# Mutations in a minibinder against the head-tail joining protein

The target was the head-tail joining protein: MTLATPLRKVATKLMSKFGGDVTLRTVTSGVYNPTTGTASEATSDVTIKGVLEDVNAREVGDLIQAGDRRLTIAAADVSAVPTTADRVVISGVTYQVIRITTIEQDNQPITHELILRA

The starting binder had this sequence: SEEEEEEEENLRASDRFLRLAKRIFKTVTKNEMRRLKRKGFSDAEVKAEIEKFKKKNAKKLMEAISNPNSPSAIKRKAKLRKALLAYDPAKDND

Backbone model:
């Protein structure tokens, strides 16, 4: 048994006990339409628990701006690693995902930290 | 001994989670303090409610991160619980 399995469970428990509802909106591939010559894109929404914070003033720099938010989620609560193509909806506000940092143990993801910008 | 070395390595490997758990606790506590102030609670009422909130959530956090009951894990949990209960969101400028 690796240390990653219990740590993934702890992360889910922490988010469940302390997190609020957020919607992770991912892009899925659409079906090619030969009439138009295009492939439509579809989105998939999943509601999960996450801990939302304001970014620290010391984090502000070239990439991270004042007003950005930091969202922490449990890796076990999502089927794939979030990307910057995804969006996060919180209280009706849609945020861009600016950066993803993943904490891993034994090559297994434990938590994802997303920097969000409205 | 090899058992002590393995336990120390496991404890070090989990340190980032203890830091994450502490950060989450501080964030949630500070947000609750701000919520109470926005609802018009007096400073004394906020302080009293925050003490209750911290005790409840420290217990929840300790339950969520339960490790096997080794002597070193028990000591680490007690140290963490003491730090959580001592946290004062009114003095946290972050």
């Amino acid at each position: 048994m690796t240390l990653a399995t219990p740590l993934r469970k702890v992360a889910t428990k922490l988010m469940s006990k302390f997190g609020g509802d957020v919607t992770l909106r991912t892009v899925t591939s659409g079906v090619y339409n030969p009439t138009t010559g295009t492939a439509s894109e579809a989105t998939s929404d999943v509601t999960i628990k996450g801990v939302l914070e304001d970014v620290n003033a010391r984090e502000v720099g070239d990439l991270i701006q004042a007003g950005d938010r930091r969202l922490t989620i449990a890796a076990a609560d999502v089927s794939a690693v979030p990307t910057t193509a995804d969006r996060v909806v919180i209280s009706g506000v849609t945020y861009q995902v600016i950066r993803i940092t993943t904490i891993e143990q034994d090559n297994q993801p434990i938590t994802h930290e997303l920097i969000l910008r409205a | 001994s090899e058992e002590e070395e393995e336990e120390e390595e496991n404890l070090r490997a989990s340190d980032r989670f203890l830091r994450l758990a502490k950060r989450i606790f501080k964030t949630v506590t500070k947000n609750e303090m701000r919520r109470l102030k926005r609802k018009g609670f007096s400073d004394a009422e906020v302080k009293a409610e925050i003490e209750k909130f911290k005790k409840k959530n420290a217990k929840k956090l300790m339950e969520a991160i339960s490790n096997p009951n080794s002597p070193s894990a028990i000591k680490r949990k007690a140290k963490l619980r003491k730090a959580l209960l001592a946290y004062d969101p009114a003095k946290d400028n972050d």

Every structure and every effect on binding here came from computation, so each is at best a plausible estimate and none was measured.

1. We began with serine in place of Phe17 and tyrosine in place of Thr27, both on the binder's first helix. Phe17 had rested against target Leu7 and Ile110, and Thr27 had hydrogen-bonded to target Glu53. The calculation strongly disfavored this candidate relative to the starting design, our current lead. It could not place the binder reliably. Lost hydrophobic cover or crowding near target Glu53 might have been responsible.

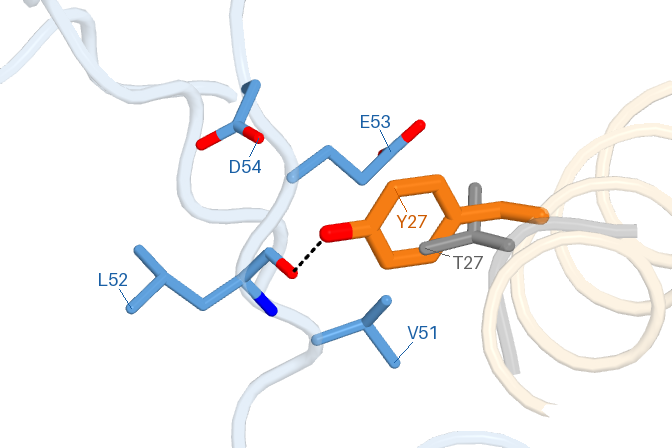
Tyrosine in place of binder Thr27 near target Val51 and Glu53, with the old side chain gray, the new one orange and target residues blue. Dashes in these pictures mark polar contacts in a single prediction; a bond that most other predictions lack is treated as absent in the text.

2. On the second helix came tryptophan in place of Glu63, which had no stable partner, and methionine in place of Ile65, which touched target Val10. Predicted affinity was about the same. The tryptophan lay against target Lys13 and Lys17, while the methionine only grazed Val10, so a small gain may have offset a small loss.

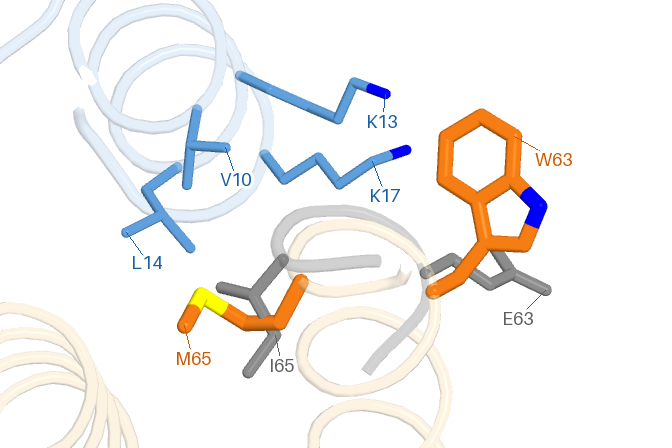
Tryptophan in place of binder Glu63 and methionine in place of Ile65, with target Val10, Lys13, Leu14 and Lys17.

3. Next was isoleucine in place of Val28, a first-helix residue in contact with target Phe18. The predicted effect was neutral. Isoleucine met the same ring, and the backbone of binder Asp94 gained a hydrogen bond to target Asn56. One branched hydrophobic side chain apparently served as well as the other.

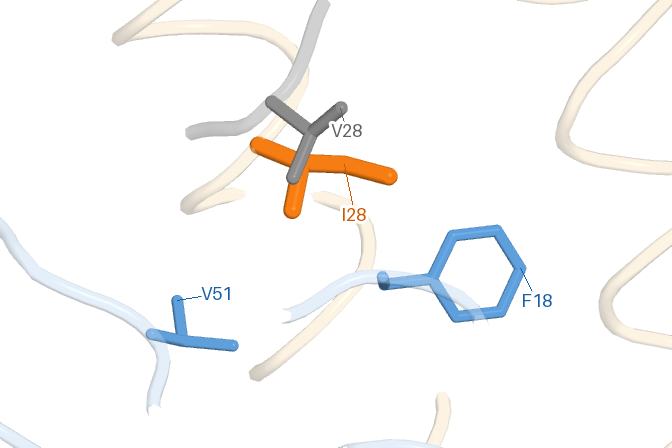
Isoleucine in place of binder Val28, beside target Phe18 and Val51.

4. This candidate had glutamine in place of Arg23 and arginine in place of Ala64. From the first helix, Arg23 had formed salt bridges with target Glu53 and Glu113, close to target Arg70. From the second, Ala64 had touched target Lys13 and Lys17. Predicted affinity was far lower, and no dependable binding arrangement emerged. Charge could explain either mutation's part: one removed the glutamates' partner, and the other put a positive group beside lysines.

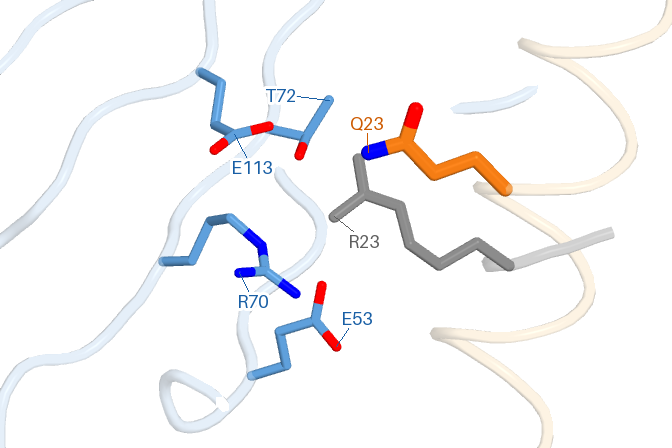
Glutamine in place of binder Arg23, with target Glu53, Arg70, Thr72 and Glu113.

5. The first helix then received glycine in place of Ala13 and tyrosine in place of Ile24. Ala13 had only brushed target Leu3 and Gln105, whereas Ile24 sat among target Met15, Phe18 and Val51. The predicted effect was strongly negative, leaving the binder's position uncertain. Tyrosine may have been too large for that hydrophobic patch, and glycine may have loosened the helix.

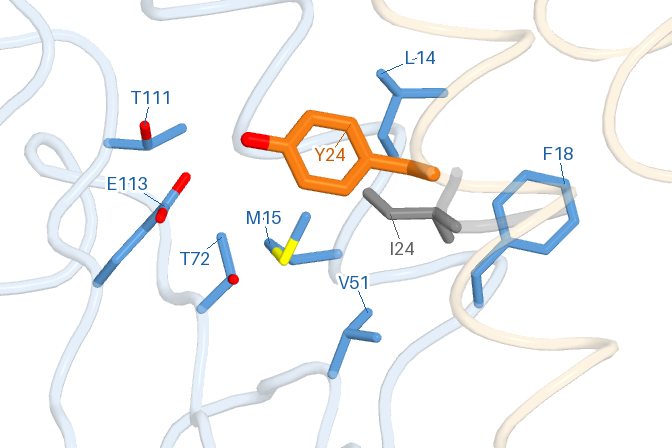
Tyrosine in place of binder Ile24, among target Leu14, Met15, Phe18 and Val51.

6. We turned to phenylalanine in place of Leu20 on the first helix and aspartate in place of Lys60 on the second. Leu20 had touched target Thr111, and Lys60 had skimmed target Lys17 and Phe18. The calculation showed no real preference. Phe20 kept the threonine contact and reached target Leu14, as did binder Leu61, while Asp60 leaned on target Lys17. The added contacts brought no evident benefit.

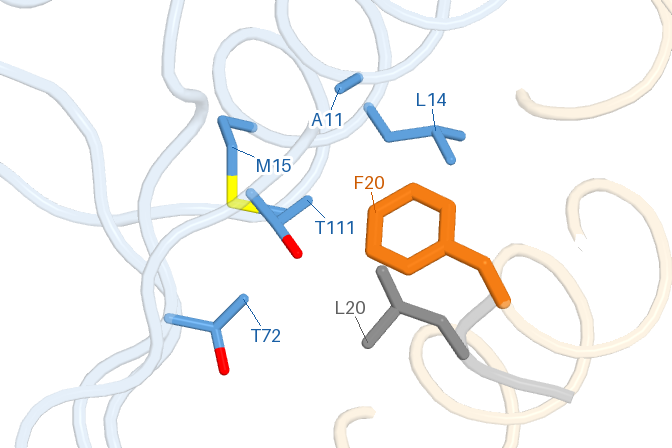
Phenylalanine in place of binder Leu20, near target Ala11, Leu14 and Thr111.

7. Here the only mutation was methionine in place of Phe17, whose ring had lain against target Leu7 and Ile110. Predicted affinity was higher, and this candidate became the current lead. Met17 touched target Leu7 and Val10. Binder Leu20 also reached target Ala11, and binder Arg16 hydrogen-bonded to target Gln105, although binder Glu9 came near the like-charged target Asp106. A flexible hydrophobic chain probably fitted the target helix better than a rigid ring.

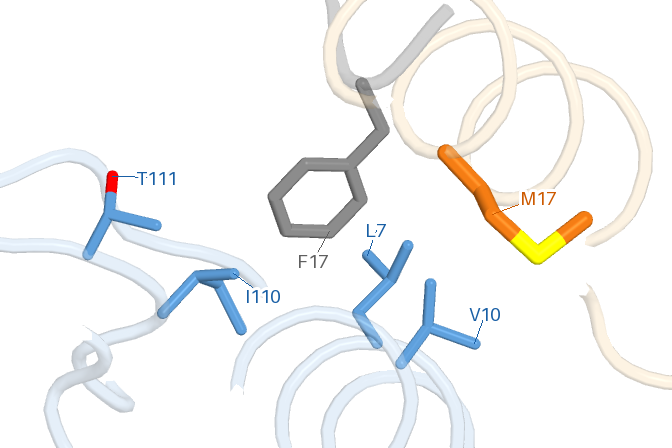
Methionine in place of binder Phe17, with target Leu7, Val10, Ile110 and Thr111.

8. With Met17 carried forward, the next candidate had phenylalanine in place of Val28 and arginine in place of Lys60. In the current lead, both old residues touched target Phe18, and the valine also met target Val51. Predicted affinity hardly moved. Phe28 stayed against target Phe18, and Arg60 hydrogen-bonded to the backbone of target Lys17. Both positions seemed to have room for something larger.

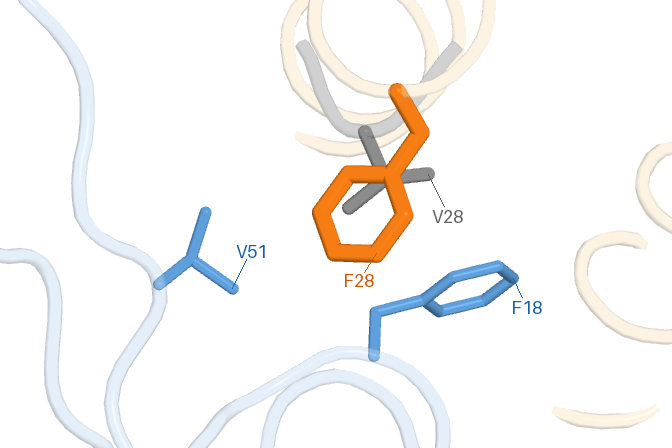
Phenylalanine in place of binder Val28, beside target Phe18 and Val51.

9. Then came tyrosine in place of Arg16 and glutamate in place of Arg23. On the first helix, Arg16 had hydrogen-bonded to target Gln105 and the backbone of Glu104, while Arg23 had paired with target Glu53 and Glu113. This pair was heavily disfavored by the calculation. Tyr16 settled on target Leu7 without those hydrogen bonds, and Glu23 found no lasting partner. Repulsion from the target glutamates was a likely cause, though the tyrosine's share could not be separated.

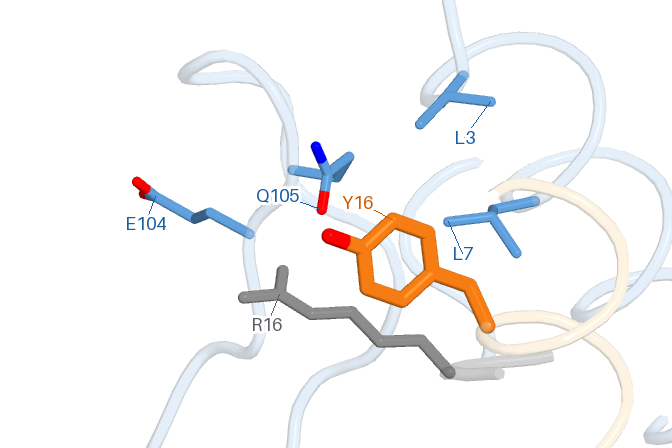
Tyrosine in place of binder Arg16, with target Leu3, Leu7, Glu104 and Gln105.

10. Neighbors on the second helix changed together, with tyrosine in place of Lys60 and tryptophan in place of Leu61. Both had rested on target Phe18. The predicted effect was large and negative. The new rings kept that contact, with Tyr60 adding target Lys17 and Trp61 adding target Leu14. However, binder Ile24 lost target Phe18 and Val51, and binder Leu20 lost target Leu14. The extra bulk may have wedged the first helix away.

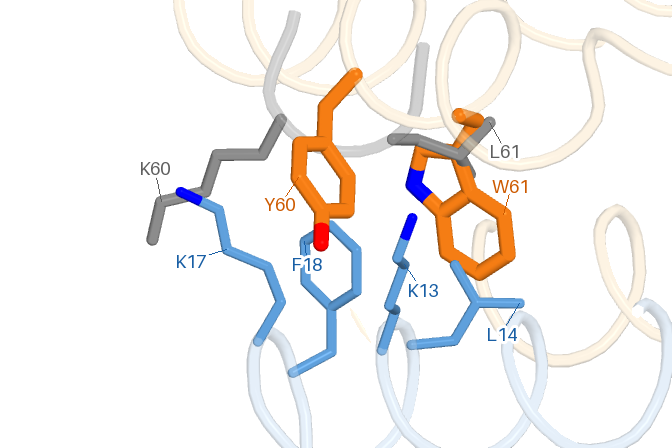
Tyrosine in place of binder Lys60 and tryptophan in place of Leu61, with target Leu14, Lys17 and Phe18.

11. Back on the first helix, we had phenylalanine in place of both Leu20 and Ala21. The leucine had touched target Ala11, Leu14 and Thr111, and the alanine target Leu14. Predicted affinity came out much lower. Phe20 met target Leu14, Met15, Thr72 and Thr111, while Phe21 met target Val10 and Leu14. Since Phe20 had been tolerated in candidate 6, crowding at position 21, or between the rings, seemed the likelier problem.

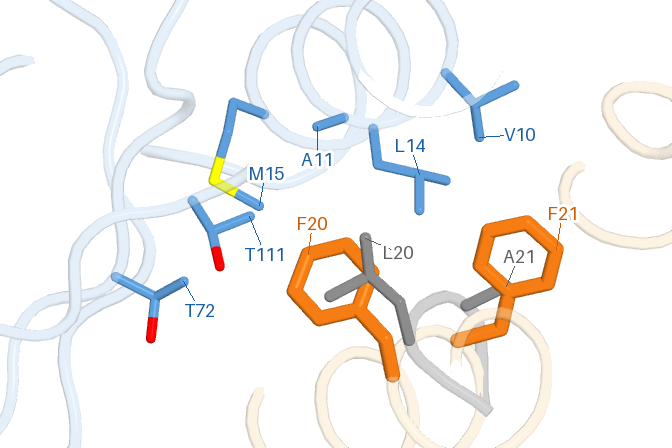
Phenylalanine in place of binder Leu20 and Ala21, with target Val10, Leu14, Met15, Thr72 and Thr111.

12. The next pairing was threonine in place of Leu20 and tyrosine in place of Asp94. Leu20 had lain against target Ala11, Leu14 and Thr111, while Asp94, at the binder's tail, had grazed target Asn56 and Arg58. The calculation disfavored the change. Thr20 only just reached target Ile103 and Glu113, binder Ile24 lost target Met15, and Tyr94 rested on target Asn56. Threonine was plausibly too short and polar to replace leucine, although the tail mutation may have contributed.

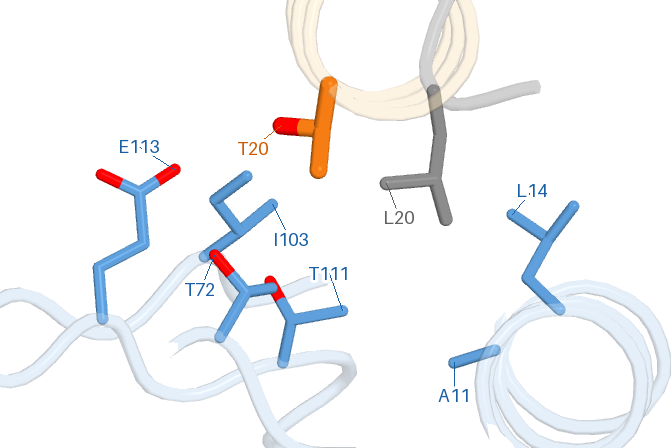
Threonine in place of binder Leu20, with target Ala11, Leu14, Ile103, Thr111 and Glu113.

13. This candidate carried threonine in place of Glu63, which had made glancing contact with target Lys17. Predicted affinity was essentially unchanged. Thr63 had no consistent partner, and binder Asp94 picked up a salt bridge with target Arg58. Position 63 appeared to contribute little.

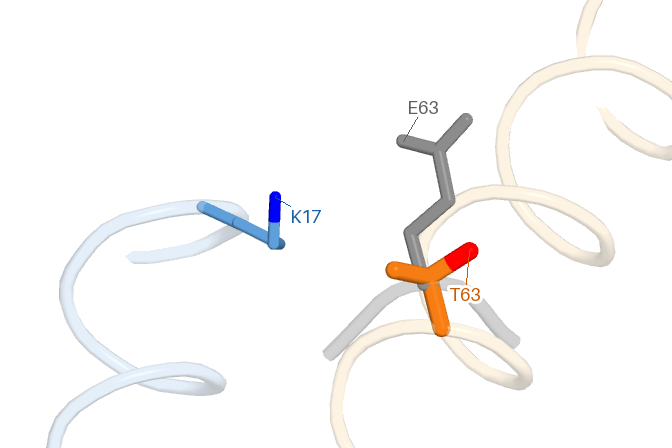
Threonine in place of binder Glu63, near target Lys17.

14. We moved to isoleucine in place of Ala21, which touched target Leu14, and tyrosine in place of Val28, which touched target Phe18 and Val51. The predicted effect was negative. Both new residues kept those partners, and Tyr28 added a hydrogen bond to the backbone of target Phe18, but binder Leu20 lost target Ala11, Leu14 and Thr111. Position 28 had already accepted a ring, so suspicion fell on the extra bulk at 21.

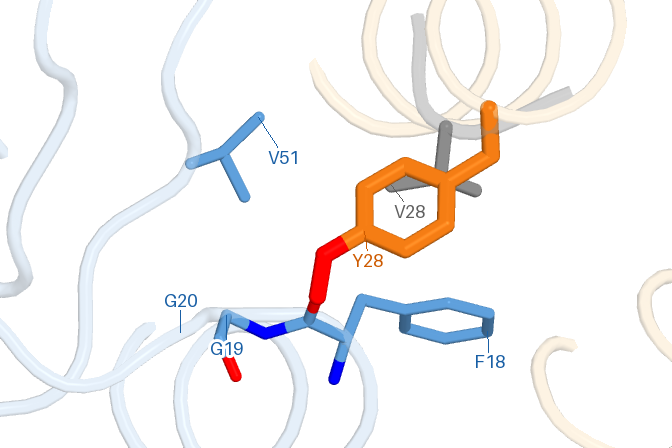
Tyrosine in place of binder Val28, with target Phe18, Gly19, Gly20 and Val51.

15. Next came arginine in place of Glu9 and proline in place of Asn67. Early in the first helix, Glu9 had touched target Leu3 and hydrogen-bonded to target Gln105, close to Asp106. Binder Asn67, in a loop, had no regular partner. The calculation rated this level with the current lead. Arg9 merely brushed target Leu3, and Pro67 remained unengaged. Relief of charge repulsion may have balanced the lost hydrogen bond.

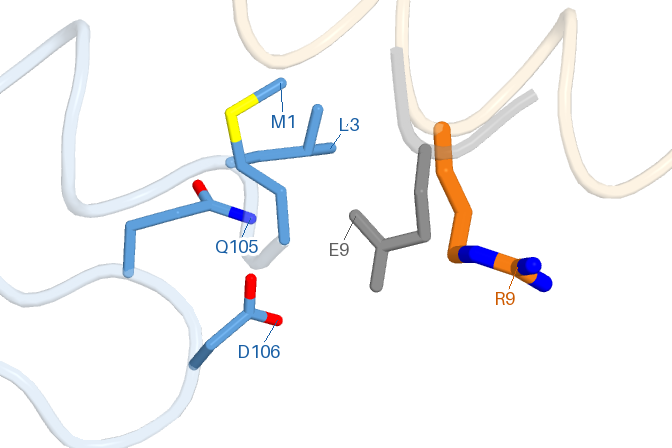
Arginine in place of binder Glu9, with target Met1, Leu3, Gln105 and Asp106.

16. Each helix then took a mutation, with tyrosine in place of Ala21 and of Asn57. These had touched target Leu14 and Phe18, respectively. Predicted affinity was sharply lower, and the complex was too uncertain to read contacts from. The result fitted a shortage of space at position 21, but Tyr57 could also have been at fault.

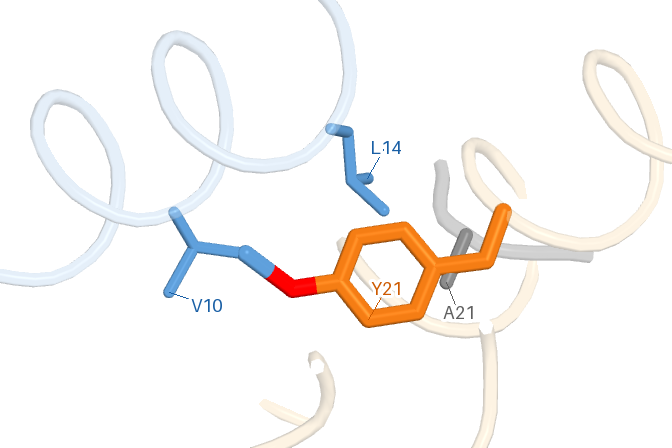
Tyrosine in place of binder Ala21, beside target Val10 and Leu14.

17. Another candidate combined methionine in place of Leu61, which touched target Phe18, with leucine in place of Pro68, a loop residue without a stable partner. The predicted effect was strongly positive, making this the current lead. Met61 spanned target Leu14 and Phe18, and Leu68 reached target Val10. Binder Ala13, Arg16 and Arg23 gained packing against target Gln105, Ile103 and Glu53, respectively, although binder Leu20 left target Ala11, Leu14 and Thr111. Broader hydrophobic cover of the target helix may have helped, but neither mutation was tested alone.

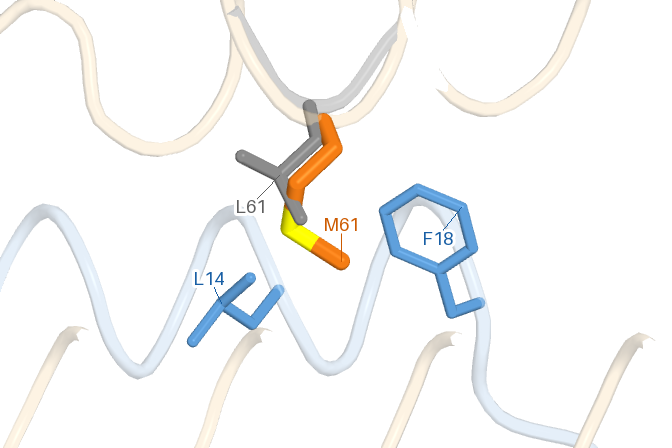
Methionine in place of binder Leu61, beside target Leu14 and Phe18.

18. With Met17, Met61 and Leu68 retained, we came to lysine in place of Val28 and valine in place of Lys60. Both had touched target Phe18, and Lys60 had also lain along target Lys17, hydrogen-bonding to its backbone. Predicted affinity stayed about level. Lys28 hydrogen-bonded to the backbone of target Phe18, and Val60 kept the packing without the hydrogen bond. Binder Glu63 lost a salt bridge to target Lys17, suggesting that these polar contacts were replaceable.

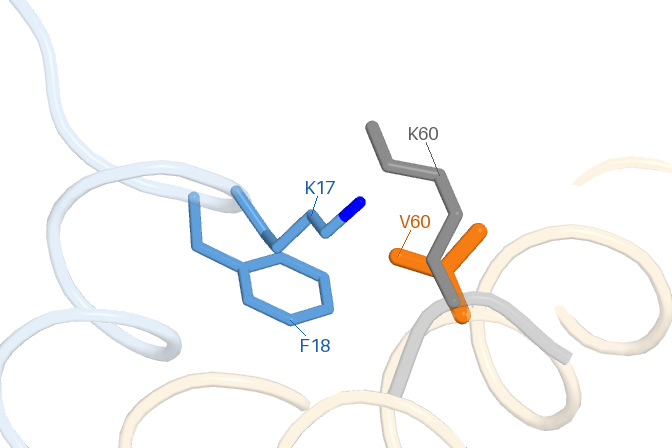
Valine in place of binder Lys60, beside target Lys17 and Phe18.

19. This candidate had lysine in place of Arg23 and tryptophan in place of Lys60. Besides its salt bridges, Arg23 had lain against target Glu53 and hydrogen-bonded to target Thr72, while Lys60 had engaged target Lys17 and Phe18. The calculation disfavored it by a wide margin. Lys23 kept the salt bridges but lost the packing and hydrogen bond. Trp60 spread over target Lys13, Leu14, Lys17 and Phe18, and binder Met61 lost target Leu14. Arginine's broad head group may have mattered beyond its charge, or tryptophan may have displaced its neighbor.

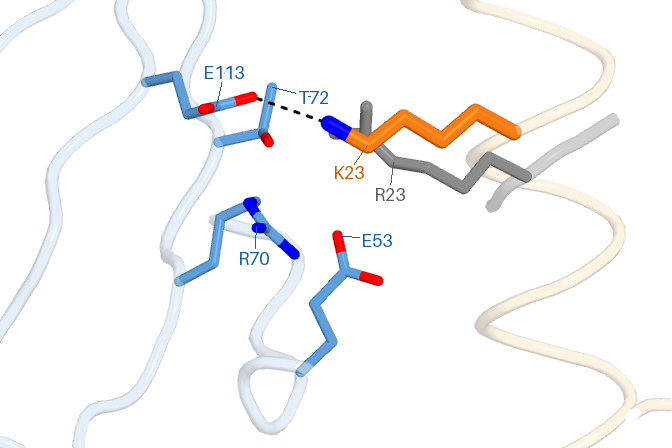
Lysine in place of binder Arg23, with target Glu53, Arg70, Thr72 and Glu113.

The best design overall was candidate 17, with methionine in place of Phe17 and Leu61, and leucine in place of Pro68. Its interface was modelled with confidence, and its predicted affinity was far higher than at the start.

Its sequence was: SEEEEEEEENLRASDRMLRLAKRIFKTVTKNEMRRLKRKGFSDAEVKAEIEKFKKKNAKKMMEAISNLNSPSAIKRKAKLRKALLAYDPAKDND

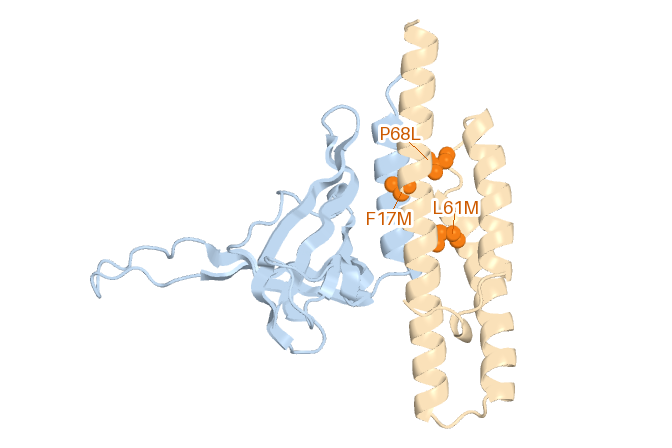
The whole final complex, with the target pale blue, the binder pale orange and side chains that differ from the start as orange spheres.

So what did this target want? The predictions favored hydrophobic side chains of moderate size along target Leu7, Val10, Leu14 and Phe18. On the binder, that meant methionine at 17, the only gain traced to a single mutation, and methionine at 61 together with leucine at 68. They also favored keeping a small alanine at 21, isoleucine at 24 and a sizable hydrophobic residue at 20. Beside that surface, target Glu53 and Glu113 were best matched by binder Arg23, with binder Thr27 supplying a hydrogen bond.

Binder positions 28, 60 and 63 tolerated varied chemistry. The warnings all came from paired mutations and were therefore less certain, but the predictions favored avoiding small polar residues at 17 and 20, extra bulk at 21, any replacement of Arg23, and large aromatic rings at 24, 60 and 61.